# Design review: a nanobody against a Marthavirus ssDNA-binding protein

The target was a single-stranded DNA-binding protein from Marthavirus, or possibly one domain of it. The site combined helices, a hydrophobic strand surface, loops and an acidic C-terminal tail.

Target sequence: MLTQAQAVEQAKAELGKDWDERRGTFDVAIELEDDQDFVVIAGAREWLVDQNLDYATYDDSFYWMDKRSGELREGSQMNEPDITKMSKTRRIDGKPTDFDESDDEE

Starting nanobody: QLQLVETGGGLVKPGGSLRLSCVVSGFPVKYLALAWVRQAPGKELEWVSTIIPIKGKTYYEDSVRGRFTISTDNAKNTLYLQMSSLKPEDTAVYYCARGHLLRLHIPGYFDPWGQGTQVTVSS

Predicted complex (target, then binder):
């Protein structure tokens, strides 16, 4: 199975092929997983990592990466099966997710 | 096409209650992150509350915690904000808006927005 670091490098190579550098520095964020897949978000590092509002975008698209093969398939926050699967993911670092923390749990 | 329409605003006395509704069309509310955001006259937008129905999670800005309750009715595809113990400083236009499911901790992405409904708390 791919490690998180291997998944990052493979996703960057595949998803970055047609990136326009005028949009910022291409990067991916991989913070969530389930037993089969990593959740991959792609875009500008200046937004994904640095949270620089000048690069802010809203995008319904993300990717599932198969943990065995590294195969990417597009998912959407407007697709009910993708949303259901995403709601059952966990943080790769093992800490509680934002999904696990709310006023209902205080 | 996802659309949100607020109703239920009005004039209410301090200490009173009001329920705002946001009818959502184009996608089931169960699968969305939904928020209330308000803007008082001459002031910037202020986030009020967020709900993520699929996870059963709710979030509140400190000044409304314990007075406001966010909820959804999935069958009616409607988001609600029940406001109680209203104060003059709660006077604002209230908007419902869709948030981002994957970056919930990232401030400030709402798209689309409703048109807003006016709430006035005055004697």
């Amino acid at each position: 199975m791919l490690t998180q670091a291997q998944a990052v490098e493979q996703a960057k190579a595949e998803l970055g092929k047609d990136w326009d550098e005028r949009r910022g520095t291409f990067d991916v964020a991989i913070e969530l997983e389930d037993d089969q897949d990593f959740v991959v978000i792609a875009g500008a590092r200046e937004w994904l990592v640095d949270q620089n509002l000048d690069y802010a975008t809203y995008d319904d698209s993300f990717y599932w990466m198969d943990k065995r093969s590294g195969e990417l398939r597009e998912g959407s926050q407007m697709n009910e099966p993708d949303i259901t699967k995403m709601s059952k993911t966990r943080r790769i670092d093992g800490k509680p997710t934002d999904f696990d923390e709310s006023d209902d749990e205080e | 096409q996802l659309q949100l329409v607020e109703t239920g605003g009005g004039l209410v006395k301090p200490g009173g209650s009001l329920r705002l509704s946001c009818v959502v069309s184009g996608f089931p509310v169960k699968y969305l992150a939904l928020a209330w955001v308000r803007q008082a006259p001459g002031k910037e937008l202020e986030w009020v509350s967020t709900i993520i129905p699929i996870k059963g999670k709710t979030y509140y800005e400190d000044s409304v915690r314990g007075r406001f309750t966010i909820s959804t009715d999935n069958a009616k595809n409607t988001l609600y904000l029940q406001m109680s113990s209203l104060k003059p400083e709660d006077t604002a236009v209230y908007y419902c808006a869709r948030g981002h499911l994957l970056r919930l901790h990232i401030p400030g992405y709402f798209d689309p927005w409703g048109q807003g409904t006016q709430v006035t708390v005055s004697s």

Numbering is sequential along each chain and follows no antibody scheme. All structures and binding outcomes were computed, and none was tested experimentally.

In the starting model, the nanobody's CDR1 rested on target M78, E80 and I83, while CDR2 met I83, S87 and the tail. CDR3 reached target V39, I41, F62 and the surrounding loops and helices.

## 1. Positions 54 and 57

Changing I to N at position 54 and K to Q at position 57 sharply lowered predicted affinity relative to the start. Binder I54 had packed against target I83 and S87, and binder K57 against S102. The mutant had no reliable pose. Losing a hydrophobic contact or a positive charge near the acidic tail could each have hurt.

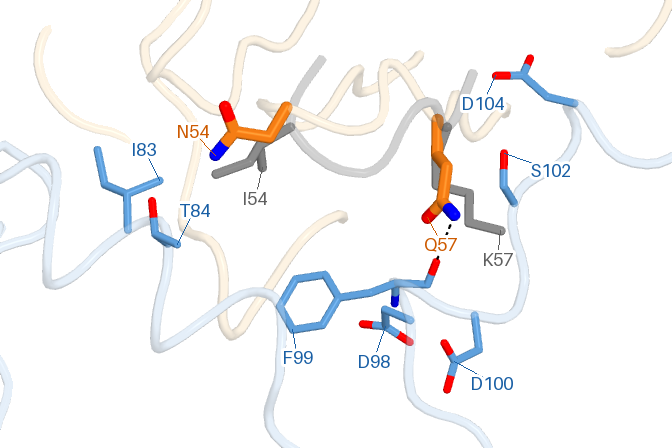
I to N at position 54 and K to Q at position 57, with old side chains gray, new ones orange and target residues, including I83 and S102, blue. Each close-up shows one of several predicted models, with close polar atoms joined by dashes; only those that persist from model to model count as bonds in the text.

## 2. Positions 31 and 59

With Y to I at position 31 and Y to K at position 59, modelled affinity fell steeply. Binder Y31 had lain against target E80 and I83. Binder Y59 had contacted target E101 and S102 and hydrogen-bonded to the D98 backbone. Both rings were removed together and the mutant's placement was uncertain, so their effects could not be separated.

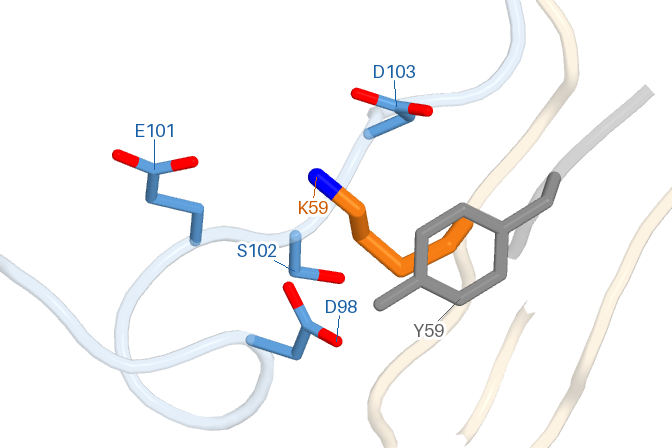
Y to K at position 59, with target D98, E101, S102 and D103.

## 3. Positions 100 and 109

The mutant with H to I at position 100 and Y to H at position 109 was expected to bind far less tightly than the start. Binder H100 had touched target Y58 and hydrogen-bonded to Q77, while binder Y109 leaned on W47. Isoleucine cannot make that side-chain bond and histidine offers a smaller ring, but no dependable pose supported either explanation.

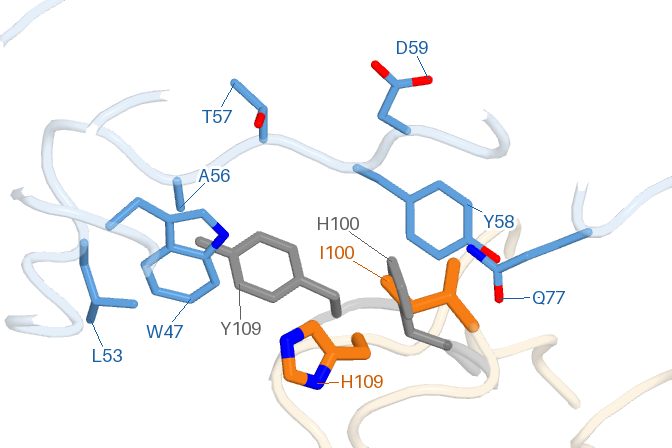
H to I at position 100 and Y to H at position 109, overlaid on the earlier pose with target W47, Y58 and Q77.

## 4. Position 31

On its own, Y to A at position 31 greatly reduced predicted affinity. Although the mutant could not be placed with confidence, the result suggested that the tyrosine's coverage of target E80 and I83 mattered, and that a methyl group was too small to replace it.

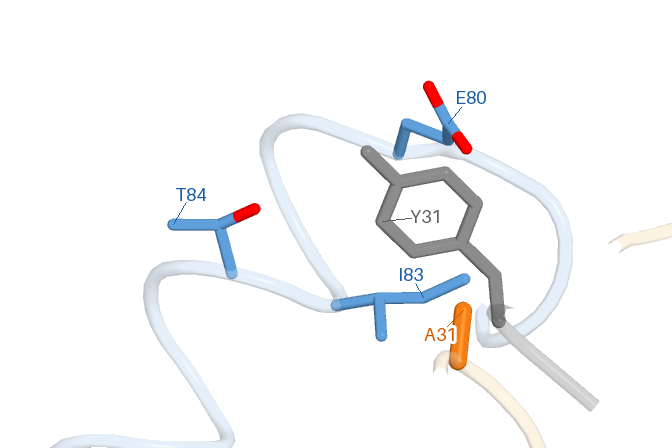
Y to A at position 31, with target E80, I83 and T84.

## 5. Positions 54 and 99

Where I to A at position 54 joined G to P at position 99, computed affinity dropped far below the start. Alanine shortened a side chain that had met target I83 and S87. Proline restricted the backbone and removed its NH where glycine had hydrogen-bonded to target Y58. Either could have been responsible, and the pose was unresolved.

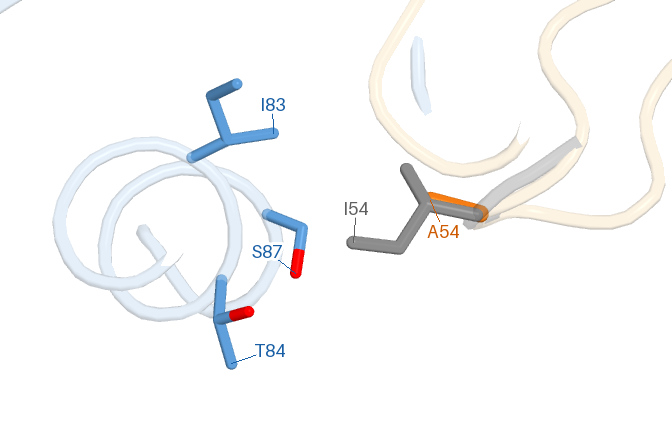
I to A at position 54, overlaid on the earlier pose with target I83, T84 and S87.

## 6. Positions 55 and 100

The mutant carrying K to A at position 55 and H to F at position 100 was predicted to bind less tightly than the start. Binder K55 had hydrogen-bonded to the target S87 backbone and rested against S87 and F99. The new side chains could supply neither that bond nor the one to target Q77, though no trustworthy pose showed what they did instead.

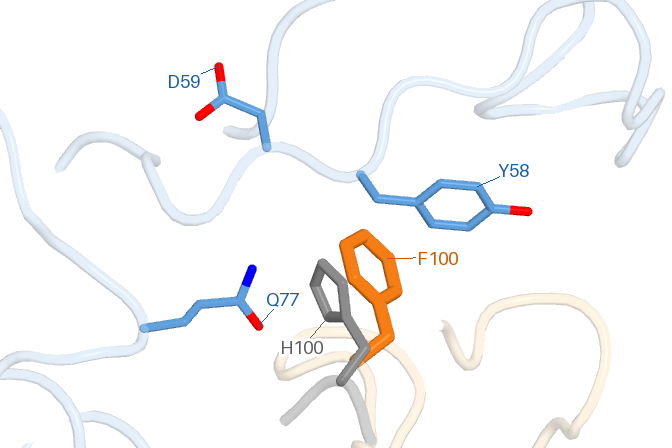
H to F at position 100, with target Y58, D59 and Q77.

## 7. Position 55

Against the starting baseline, K to E at position 55 lowered predicted affinity severely. No reliable pose emerged. Glutamate cannot donate lysine's hydrogen bond to target S87, and its negative charge may also have been repelled by the tail.

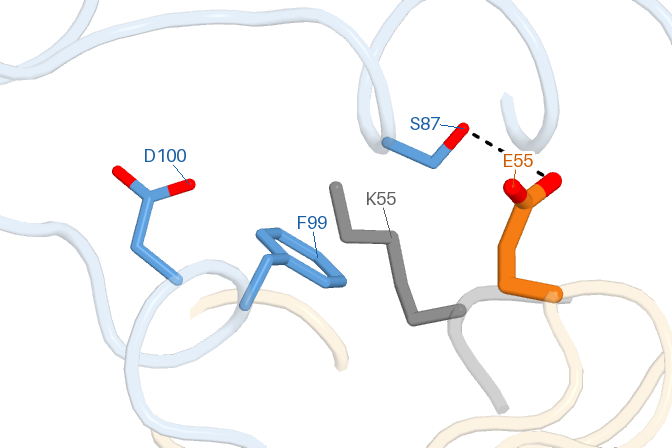
K to E at position 55, with target S87, F99 and D100.

## 8. Position 55

With K to A at position 55 alone, modelled affinity fell far below the start. Simply removing the side chain that met target S87 and F99 therefore appeared costly, even without charge reversal. The milder loss in mutant 6 hinted that phenylalanine at position 100 had partly compensated, but neither mutant had a pose firm enough to explain how.

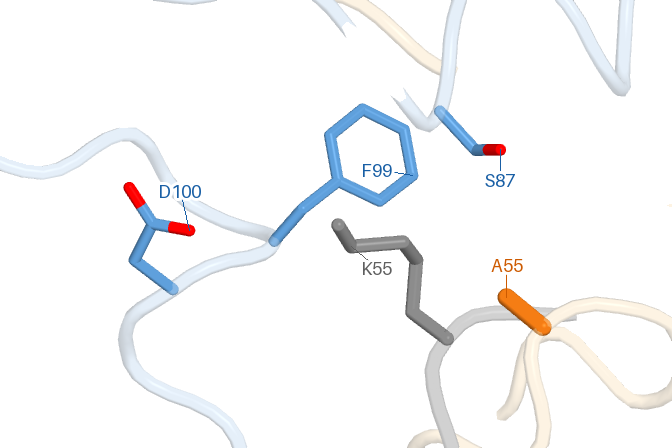
K to A at position 55, with target S87, F99 and D100.

## 9. Positions 58 and 100

The mutant with T to K at position 58 and H to N at position 100 was expected to bind far more tightly than the start. Binder T58 had paired backbone to backbone with target D103 and hydrogen-bonded to D104. K58 kept that pairing, extended it to D104, bonded through its backbone to S102 and formed a salt bridge with E106.

Binder N100 retained the hydrogen bond to target Q77 but gave up histidine's packing. Elsewhere, binder L101 gained contact with target F99, and binder Y109 bonded to the W47 backbone. Lysine plausibly suited the acidic tail, although neither mutation was tested alone. Both were carried forward in the best design so far.

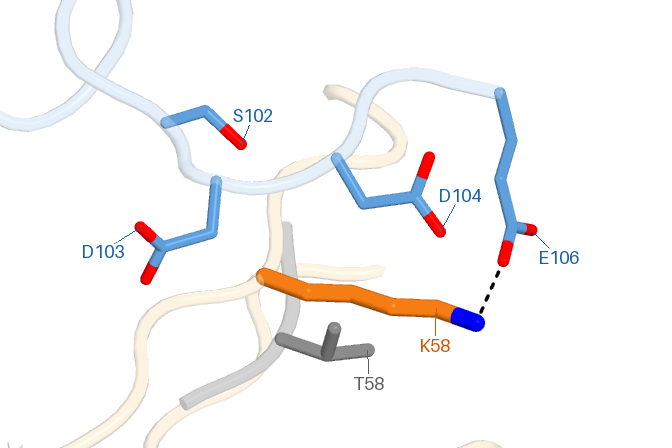
T to K at position 58, with target S102, D103, D104 and E106.

## 10. Position 106

Relative to the new best design, I to E at position 106 strongly reduced predicted affinity. Isoleucine had packed against target Q51. Partly burying a charge there may have been unfavorable, but the mutant's pose was too uncertain to tell.

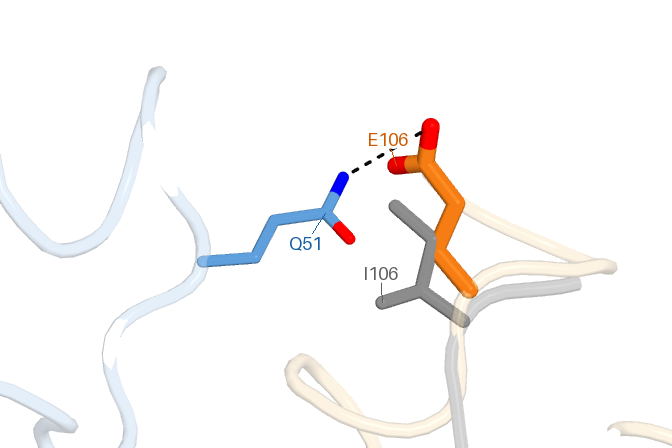
I to E at position 106, with target Q51.

## 11. Positions 56 and 108

With G to H at position 56 and G to F at position 108, computed affinity dropped steeply. The two glycine backbones had hydrogen-bonded to target E106 and Y58, respectively. Binder H56 only grazed target D104 and E105, and F108 found no lasting contact.

Binder R103 and Y109 gained packing on target I41 and Y58, but binder R98 and Y109 lost their bonds to the Q77 and W47 backbones. One or both loops may have needed glycine's small size or flexibility.

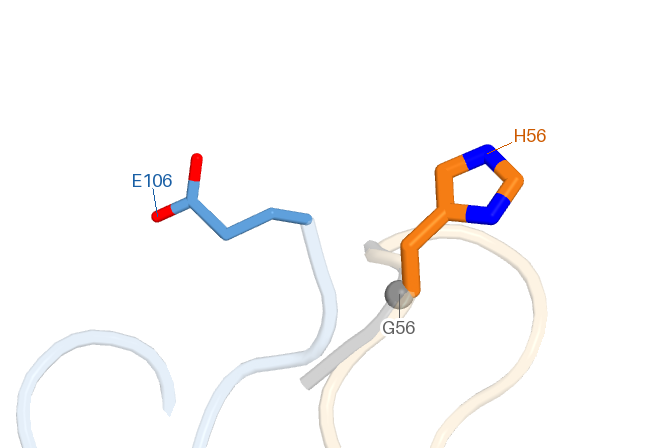
G to H at position 56, with target E106.

## 12. Positions 53 and 100

The mutant with P to S at position 53 and N to Y at position 100 was predicted to bind far less tightly than the best design so far. Neither residue at 53 made steady target contact. Binder Y100 lay against target W47 and Q77 but lacked asparagine's hydrogen bond.

Despite new contacts with target D98 and Y58, bonds to the S87 and Q77 backbones disappeared, as did binder L102's contact with V39. Tyrosine's bulk or the loss of proline's rigidity could have shifted the loops.

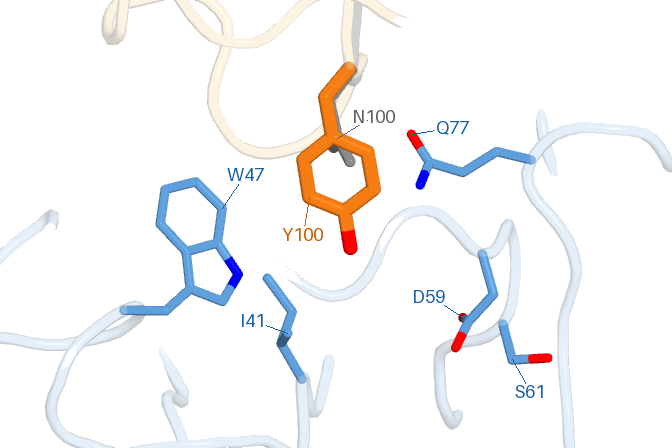
N to Y at position 100, with target I41, W47 and Q77.

## 13. Positions 27 and 103

Changing F to I at position 27 and R to K at position 103 greatly lowered predicted affinity. Binder F27 had covered target M78 and I83, while binder R103 formed a salt bridge with E31 and bonded to the L48 backbone. Hydrophobicity and charge were preserved, so shape or hydrogen-bond geometry may have mattered. No reliable pose distinguished the two.

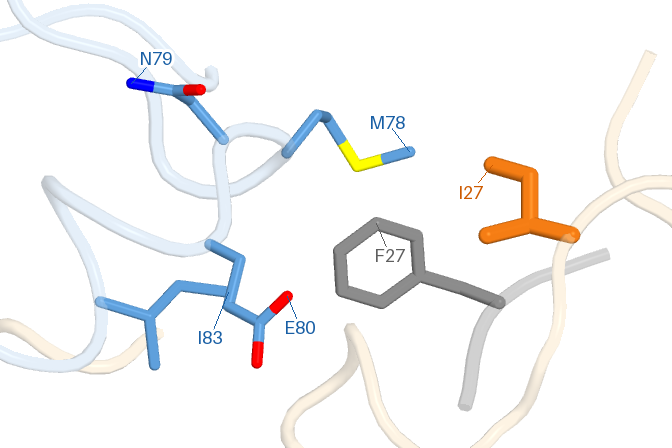
F to I at position 27, with target M78, N79, E80 and I83.

## 14. Position 110

With F to Y at position 110, modelled affinity climbed. Both rings only brushed target Y58, so the contacts did not explain the gain. The mutation was carried forward alongside K58 and N100.

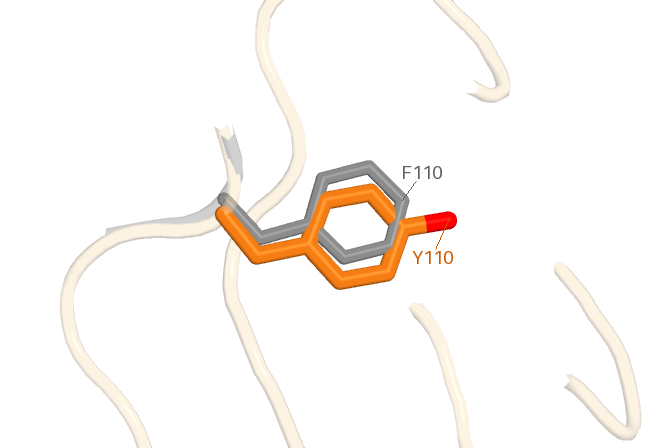
F to Y at position 110, with no target residue near enough to draw.

## 15. Position 59

The mutant with Y to F at position 59 was expected to bind about as well as the best design so far. Tyrosine's hydrogen bonds to the target D98 and E101 backbones were lost, but phenylalanine packed against D98, E101 and S102. The ring seemed to matter more than the hydroxyl. Y59 was retained.

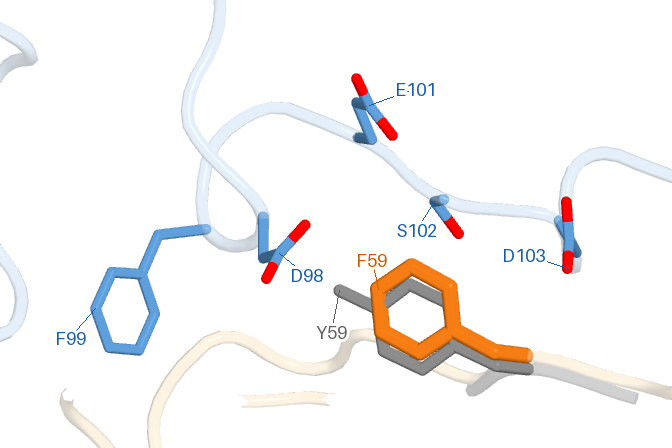
Y to F at position 59, with target D98, E101 and S102.

## 16. Position 55

Compared with the best design so far, K to I at position 55 lowered predicted affinity. Isoleucine still touched target S87 but lost the backbone bond and the F99 contact. New contacts appeared elsewhere with target M78, E80 and F99, while binder F27 and Y31 left I83 and binder I54 left S87. Hydrophobic bulk apparently could not replace lysine's reach and amino group.

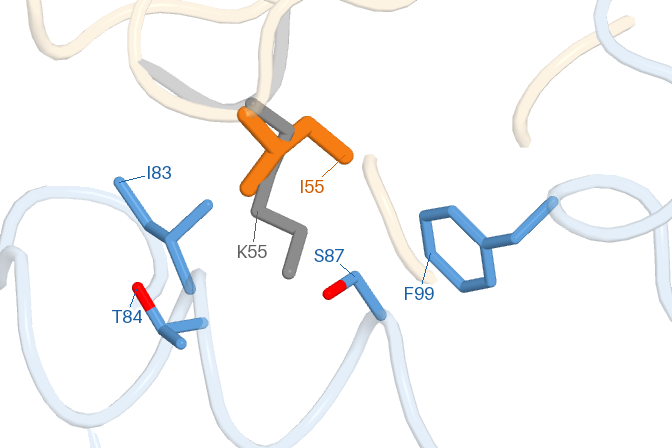
K to I at position 55, with the old binder overlaid on the new pose beside target I83, S87 and F99.

## The final design and what the target favored

The best design overall was mutant 14, combining T to K at position 58, H to N at position 100 and F to Y at position 110. It had a confidently modelled interface and was predicted to bind far better than the start.

Final sequence: QLQLVETGGGLVKPGGSLRLSCVVSGFPVKYLALAWVRQAPGKELEWVSTIIPIKGKKYYEDSVRGRFTISTDNAKNTLYLQMSSLKPEDTAVYYCARGNLLRLHIPGYYDPWGQGTQVTVSS

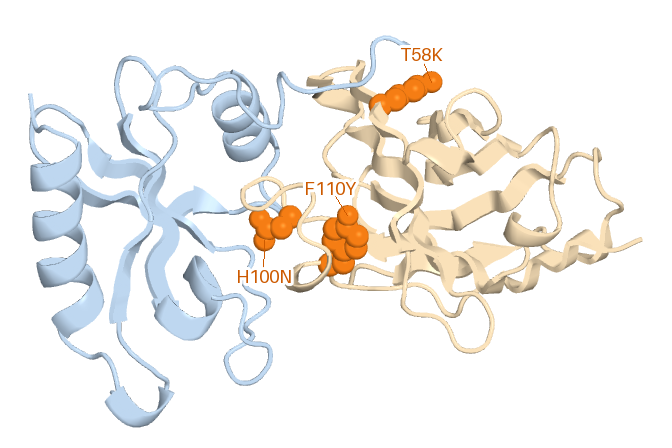
The final complex, with the target pale blue, the binder pale orange and side chains that differ from the start as orange spheres.

Against the target surface around I83, the predictions favored keeping aromatic F27 and Y31 and hydrophobic I54, though only position 31 was tested alone. Lysine at 55 outperformed alanine, glutamate and isoleucine. Along the acidic tail, they favored a ring at 59, either Y or F, and lysine at 58, introduced together with N100. In the final model, K58 kept its backbone pairing with target D103 and touched E106 without the salt bridge.

In CDR3, the favored design had a small polar residue at 100 bonding to target Q77, arginine at 103 pairing with E31, and tyrosines at 109 and 110. Binder L101 and L102, never mutated, supplied the hydrophobic contacts around target F62 and M86. The predictions argued against glutamate at 55 or 106 and alanine at 31 or 55 and, less certainly because the mutations were paired, against replacing the glycines at 56, 99 and 108.